The starting design is a nanobody (VHH) modelled against a lysozyme inhibitor LprI-like N-terminal domain-containing protein from Ralstonia solanacearum. Nothing here has been made or assayed: structures and binding effects alike are computed.

Target: MKICASYHWEKEDIRLNRLYARSMEKAKEMGFETLLVQAQRAWLTYRDAVCLYEGQIGTGGGAYEGLYMLSCMETLTKERADHLAADLRE

Starting nanobody: QVQLQESGGGLVQAGGSLRLSCAASGTISDIIYSGWYRQAPGKEREFVATIFSLGLTFYADSVKGRFTISRDNAKNTVYLQMNSLKPEDTAVYYCAVYELGEGYDEYWGQGTQVTVSS

Numbering is sequential along each chain, without an antibody scheme. The nanobody sits on a largely helical surface. In CDR1, Asp30 forms a salt bridge with target Arg41, Ile32 touches target Leu44, and Tyr33 rests on target Trp9. CDR2's Phe52, Leu54, Leu56 and Phe58 cover the target around Asp48, Met69 and Met73. In CDR3, Leu100 and Tyr104 flank target Tyr20, while Glu102 pairs with target Lys28.

Each round mutates the reference, the best nanobody so far, which is replaced only when a variant outranks it.

## Round 1: positions 100 and 101

The pair p.Leu100Phe/p.Gly101Asp is predicted to be neutral. Phe100 keeps leucine's contacts with target Tyr20, Gln40, Arg41 and Leu44 and also reaches Val37. Asp101 only grazes target Arg41. The backbone hydrogen bond to target Tyr20 passes from Gly101 to Glu102, which loses its salt bridge, so gains and losses may cancel.

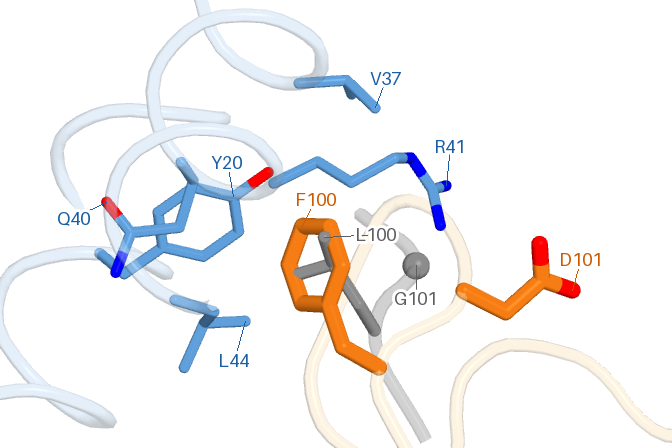
p.Leu100Phe/p.Gly101Asp near target Tyr20, Val37 and Arg41, with old side chains gray, new ones orange and target residues blue. Throughout, dashed lines are the polar contacts of just the one model drawn; a bond that most other predictions lack is treated as absent in the text.

## Round 2: positions 30, 32 and 100

With p.Asp30Ile/p.Ile32Phe/p.Leu100Arg, the nanobody ranks far lower. No reliable pose emerges. The original residues all touch target Arg41 or Leu44. Removing an acid and adding a positive charge near that arginine could be costly, as could the bulkier Phe32, but the effects cannot be separated.

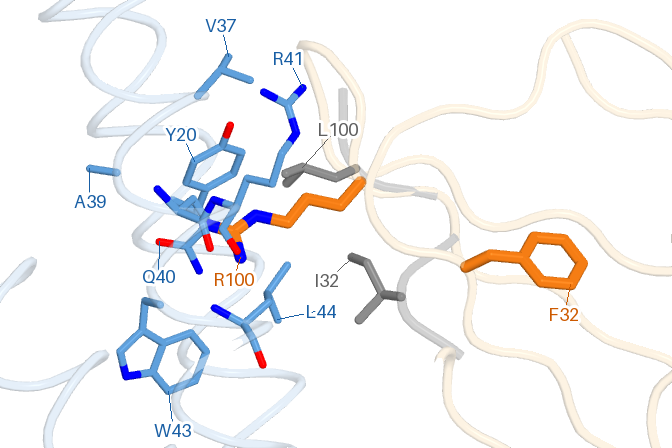
p.Leu100Arg/p.Ile32Phe overlaid on the reference pose, near target Tyr20, Arg41 and Leu44.

## Round 3: position 33

The calculation favors p.Tyr33Met, which becomes the reference. Tyr33 lay against target Trp9 and hydrogen-bonded to Asp13. Methionine instead meets target Ile3, while the binder's Phe58 picks up Trp9. A flexible, nonpolar side chain may fit here more easily than the rigid ring, even at the price of a hydrogen bond.

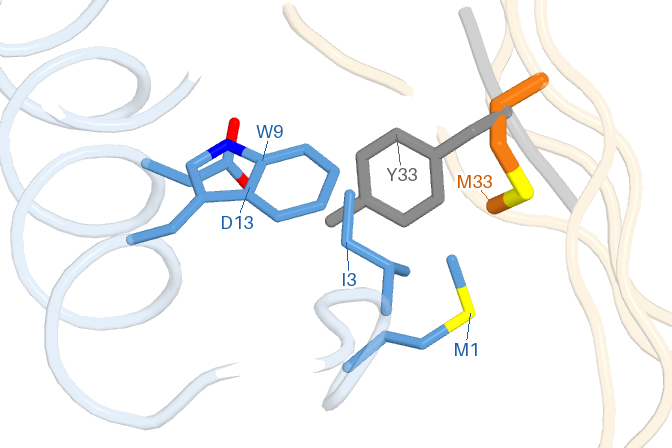
p.Tyr33Met with target Ile3, Trp9 and Asp13.

## Round 4: position 106

Shortening a CDR3 acid with p.Glu106Asp is predicted to be deleterious. Either side chain merely brushes target Met1. Elsewhere, the binder's Phe58 leaves target Trp9 and its Leu56 gains target Cys51. These contacts offer no clear explanation.

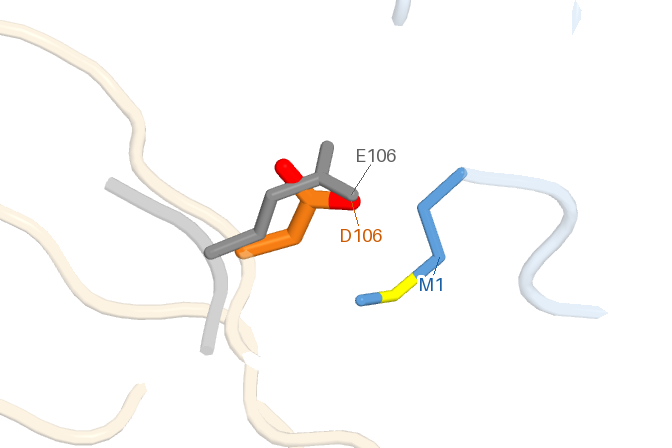
p.Glu106Asp beside target Met1.

## Round 5: positions 30 and 54

The p.Asp30Phe/p.Leu54Val variant is expected to be a stronger binder and is carried forward. Phe30 gives up the salt bridge but lies against both Arg41 and Leu44 of the target, plausibly because a flat ring suits arginine's broad face and leucine's nonpolar surface. The shorter Val54 adds target Asp48 to leucine's contact with Ala49. The binder's Ser53 also reaches target Asp48, while its Phe47 and Thr50 gain contacts near the target's N-terminus. Either mutation, or both, could be responsible.

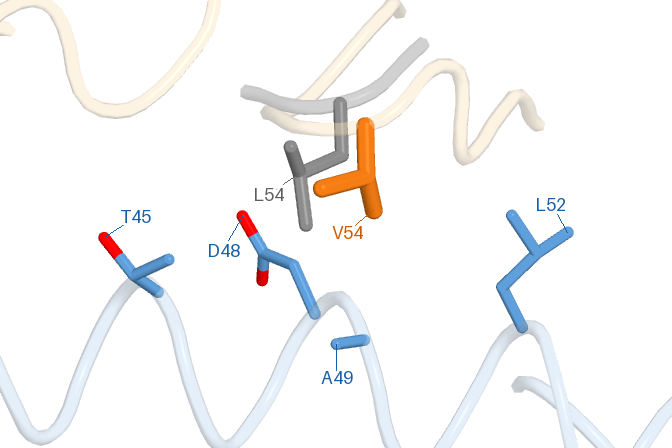
p.Leu54Val among target Thr45, Asp48, Ala49 and Leu52.

## Round 6: positions 58 and 102

The combination p.Phe58Tyr/p.Glu102Met ranks lower. Tyr58 retains target Met69 and Leu70 but loses Met73, so its hydroxyl may suit this nonpolar patch poorly. Met102 spreads across target Met24, Lys28, Glu33 and Val37. That removes a like-charge encounter with Glu33, but also the salt bridge to Lys28.

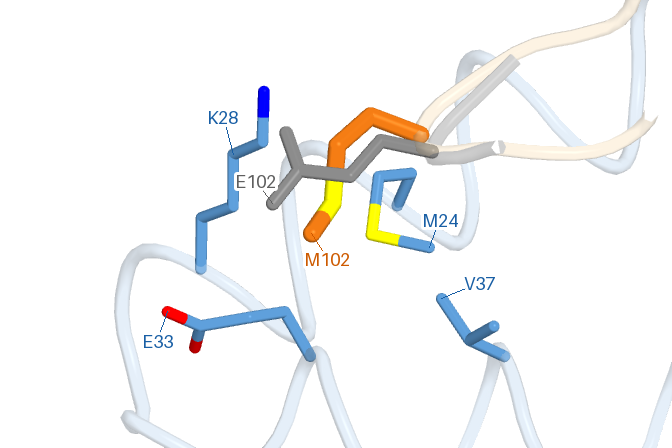
p.Glu102Met with target Met24, Lys28, Glu33 and Val37.

## Round 7: positions 52, 58 and 98

Replacing aromatic rings through p.Phe52Leu/p.Phe58Leu/p.Tyr98Leu is disfavored by the calculation. Of phenylalanine's target partners Ile3, Trp9, Asp48 and Met73, Leu52 keeps only Asp48. Leu58 holds target Met69 but trades Leu70 and Met73 for Trp9. Leu98, in CDR3, loses tyrosine's packing and its hydrogen bonds to target Asp13 and Asn17. The smaller side chains probably leave this surface less well covered.

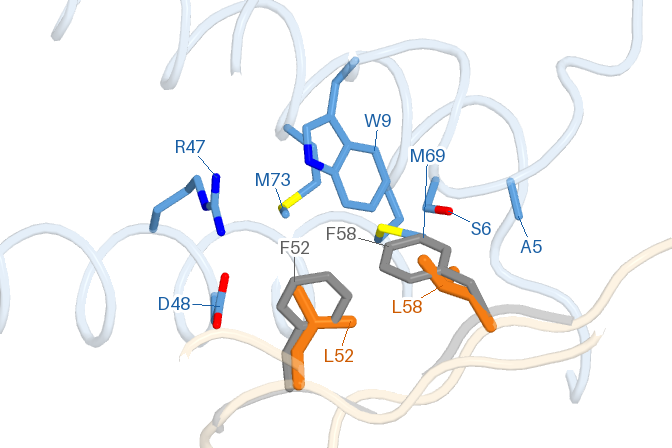
p.Phe58Leu/p.Phe52Leu near target Trp9, Asp48, Met69 and Met73.

## Round 8: position 106

On the current reference, p.Glu106Asp leaves the ranking essentially unchanged. Here Glu106 hydrogen-bonds to the backbone of target Met1, whereas aspartate only packs against that residue. New backbone hydrogen bonds from the binder's Gly101 and Glu102 to target Arg41 and Tyr20 may compensate. Compared with round 4, this shows that a mutation's predicted effect can depend on its background.

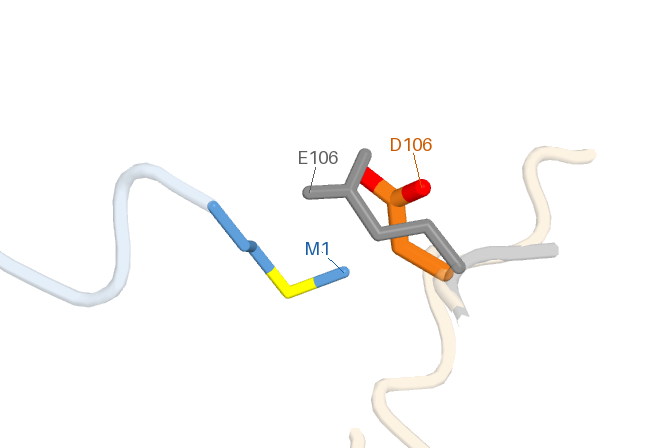
p.Glu106Asp next to target Met1.

## Round 9: position 30

The single mutation p.Phe30Arg is predicted to bind far more weakly. Phe30 covered target Arg41 and Leu44, and the variant has no dependable pose. Arginine presumably sacrifices that packing while bringing a repelling positive charge up to Arg41.

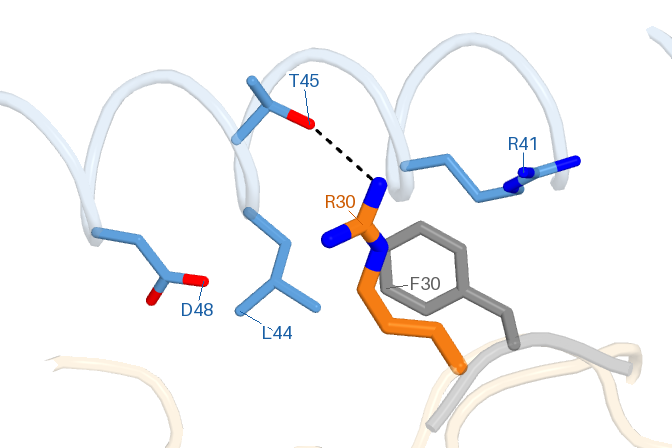
p.Phe30Arg with target Arg41, Leu44, Thr45 and Asp48.

## Round 10: positions 52, 56 and 58

Changing CDR2 with p.Phe52Thr/p.Leu56Tyr/p.Phe58Gln is predicted to be deleterious. Thr52 makes no lasting contact. Tyr56 keeps only target Met69, where leucine also touched Asp48, Cys51, Leu52 and Met73. Gln58 just skims target Tyr7, Trp9 and Leu70. Together, these more polar residues appear to dismantle the loop's hydrophobic packing.

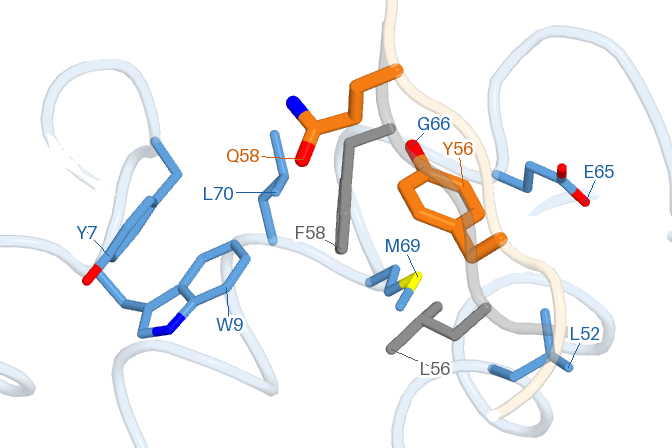
p.Leu56Tyr/p.Phe58Gln near target Trp9, Leu52, Met69 and Leu70.

## Round 11: positions 56, 102 and 104

The calculation strongly disfavors p.Leu56Glu/p.Glu102Ile/p.Tyr104Arg. It cannot place the variant with confidence, so any explanation rests on the old contacts. Glu56 would put a negative charge among nonpolar target residues and beside Asp48. Ile102 cannot form the salt bridge to target Lys28, and Arg104 replaces a ring that lay on target Asn17 and Tyr20.

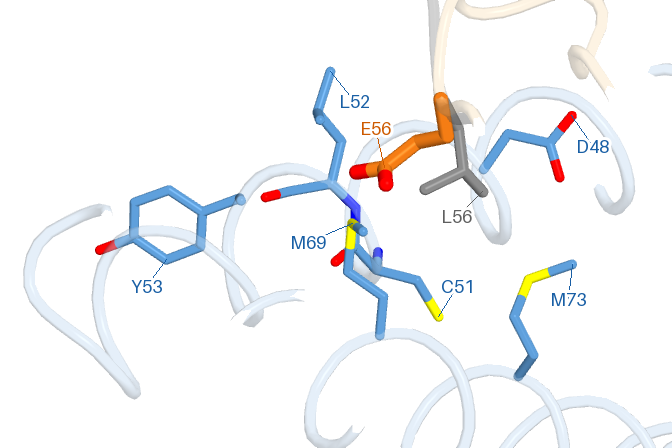
p.Leu56Glu superimposed on the reference pose, among target Asp48, Leu52, Met69 and Met73.

## Round 12: position 106

Introducing a large ring with p.Glu106Trp is predicted to be neutral. Trp106 leaves target Met1 for Ile3, and the binder's Tyr37 shifts its hydrogen bond from the backbone of target Lys2 to that of Ile3. This edge of the interface seems to rearrange without net gain.

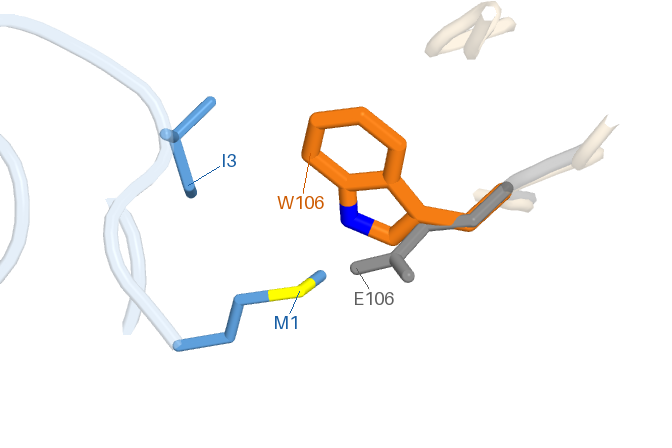
p.Glu106Trp with target Met1 and Ile3.

## Round 13: positions 30 and 100

The p.Phe30Leu/p.Leu100Ile variant is expected to be a much weaker binder. No trustworthy pose is found. Both original residues pack against target Arg41 and Leu44, and Leu100 also hydrogen-bonds to Arg41 through its backbone. Since both replacements remain hydrophobic, shape probably matters at one or both positions.

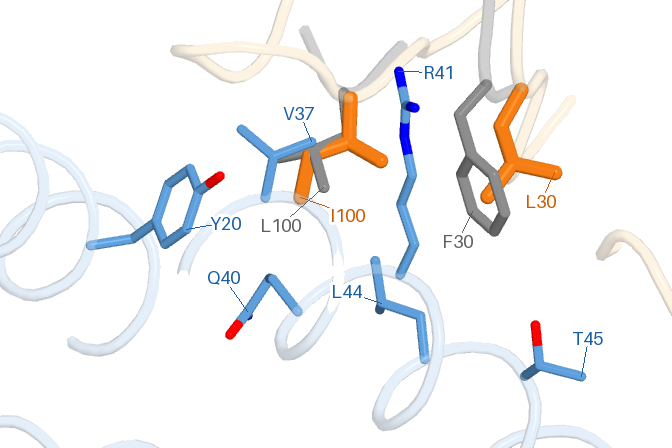
p.Leu100Ile/p.Phe30Leu around target Tyr20, Gln40, Arg41 and Leu44.

## Round 14: positions 30 and 104

Together, p.Phe30Tyr/p.Tyr104Gln rank far below the reference. The binding pose becomes uncertain. Tyr30 adds a hydroxyl to the ring that covered target Arg41 and Leu44. Gln104 removes the ring that touched target Asn17 and Tyr20 and hydrogen-bonded to Gln40. This round cannot apportion the loss.

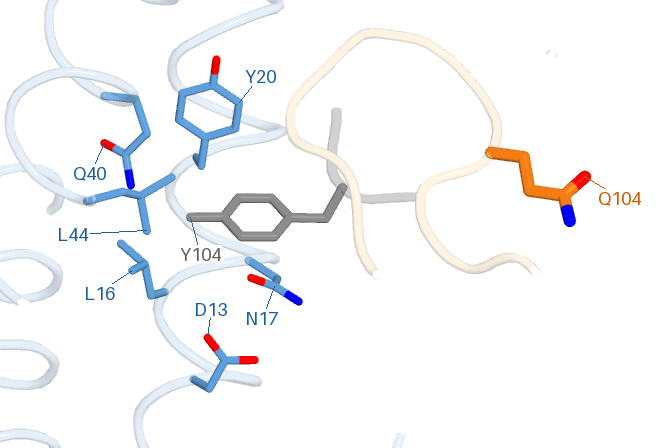
p.Tyr104Gln laid onto the reference pose, near target Asn17, Tyr20 and Gln40.

## Round 15: position 104

Alone, p.Tyr104Val ranks about level with the reference. Valine keeps target Asn17 but loses Tyr20 and the hydrogen bond to Gln40. The binder's Tyr98 also drops its bonds to target Asp13 and Asn17. These interactions therefore seem dispensable, which casts some suspicion on Tyr30 in the previous round, although glutamine need not behave like valine.

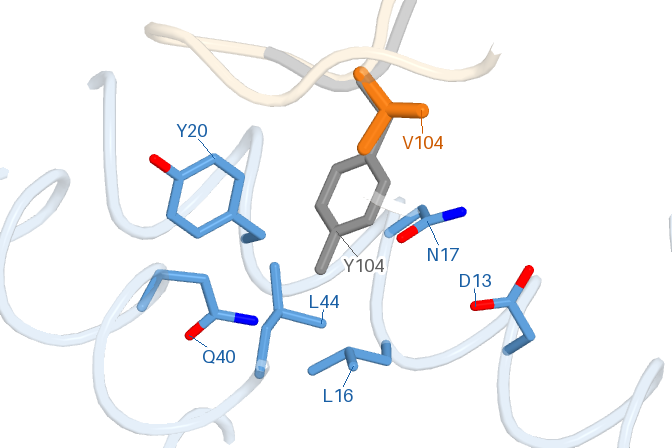
p.Tyr104Val with target Asn17, Tyr20 and Gln40.

## Round 16: positions 29, 33 and 98

With p.Ser29Thr/p.Met33Ser/p.Tyr98Ser, the nanobody is predicted to bind more tightly and becomes the reference. Thr29 hydrogen-bonds to target Arg41, which serine hardly reached. Neither new serine holds a steady contact, so Met33's packing on target Ile3 disappears, along with Tyr98's contacts to target Met1, Ile3, Asp13 and Asn17. The new bond may help, or smaller side chains may ease the fit, but no mutation is isolated.

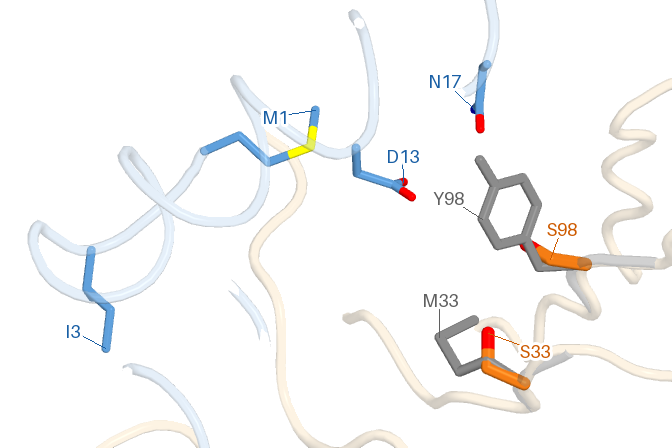
p.Tyr98Ser/p.Met33Ser near target Met1, Ile3, Asp13 and Asn17.

## Round 17: positions 30 and 58

The pair p.Phe30Asp/p.Phe58Leu is strongly disfavored by the calculation. Asp30 restores the original salt bridge to target Arg41 but gives up Leu44, and neighboring Thr29 loses its hydrogen bond. Leu58 keeps target Met69 and Leu70 but loses Met73, while the binder's Ser53 and Leu56 also shed contacts. The salt bridge apparently cannot offset this combined loosening.

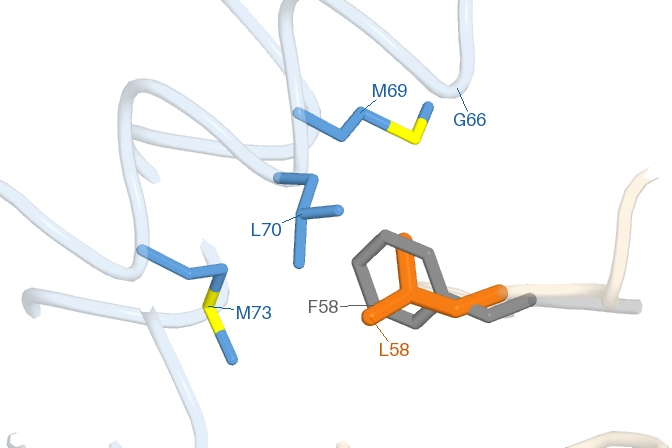
p.Phe58Leu with target Gly66, Met69, Leu70 and Met73.

## Round 18: positions 52, 102 and 104

A weaker binder is expected from p.Phe52Tyr/p.Glu102Leu/p.Tyr104Asn. Tyr52 preserves the contacts with target Trp9, Asp48 and Met73. Leu102 packs on target Met24, Lys28 and Glu33 without a salt bridge. Asn104 hydrogen-bonds to target Asn17 but loses Tyr20 and Gln40. The missing charge pair or the added hydroxyl could contribute, though the contacts do not settle the cause.

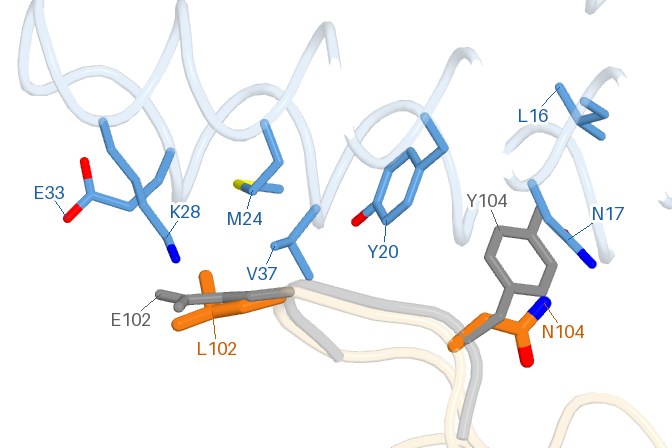
p.Glu102Leu/p.Tyr104Asn near target Asn17, Tyr20, Met24 and Lys28.

## What the target wants

The best design comes from round 16. It carries p.Ser29Thr/p.Asp30Phe/p.Tyr33Ser/p.Leu54Val/p.Tyr98Ser relative to the start, ranks far higher, and has a confidently predicted interface.

Final nanobody: QVQLQESGGGLVQAGGSLRLSCAASGTITFIISSGWYRQAPGKEREFVATIFSVGLTFYADSVKGRFTISRDNAKNTVYLQMNSLKPEDTAVYYCAVSELGEGYDEYWGQGTQVTVSS

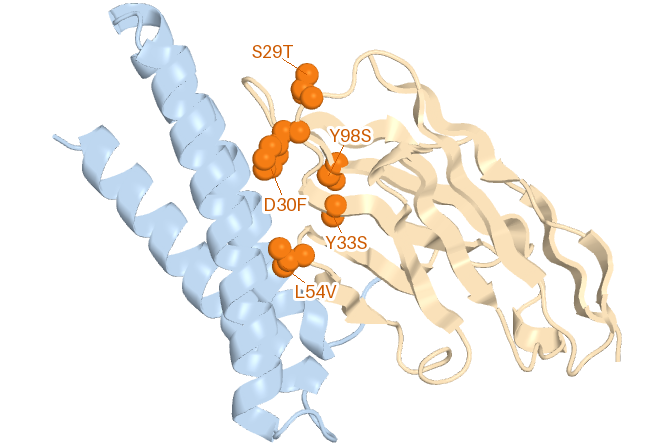
The final complex, with the target pale blue, the binder pale orange and side chains that differ from the start as orange spheres.

The predictions favor close, mostly nonpolar packing on two target patches. Around target Arg41 and Leu44, they favor the binder's Phe30, Ile32 and Leu100, with Thr29 supplying a hydrogen bond. Across target Trp9, Asp48, Ala49, Met69, Leu70 and Met73, they favor rings at binder positions 52 and 58, aliphatic Val54 and Leu56, and Ser53 hydrogen-bonding to the target's acid. Most of these preferences come from combined mutations, so they describe groups better than single residues.

At the margins, the best design retains the Gly101 backbone bond to target Tyr20 and Glu102's salt bridge to target Lys28, although round 1 loses that bridge without net cost. Binder positions 33 and 98 can be small, 104 tolerates valine, and no tested replacement at 106 helps.

The predictions argue most directly against arginine at binder position 30, beside target Arg41. They also discourage shrinking CDR2's phenylalanines, making its packing residues polar or charged, and assuming that a chemically similar residue can stand in for Phe30 or Leu100.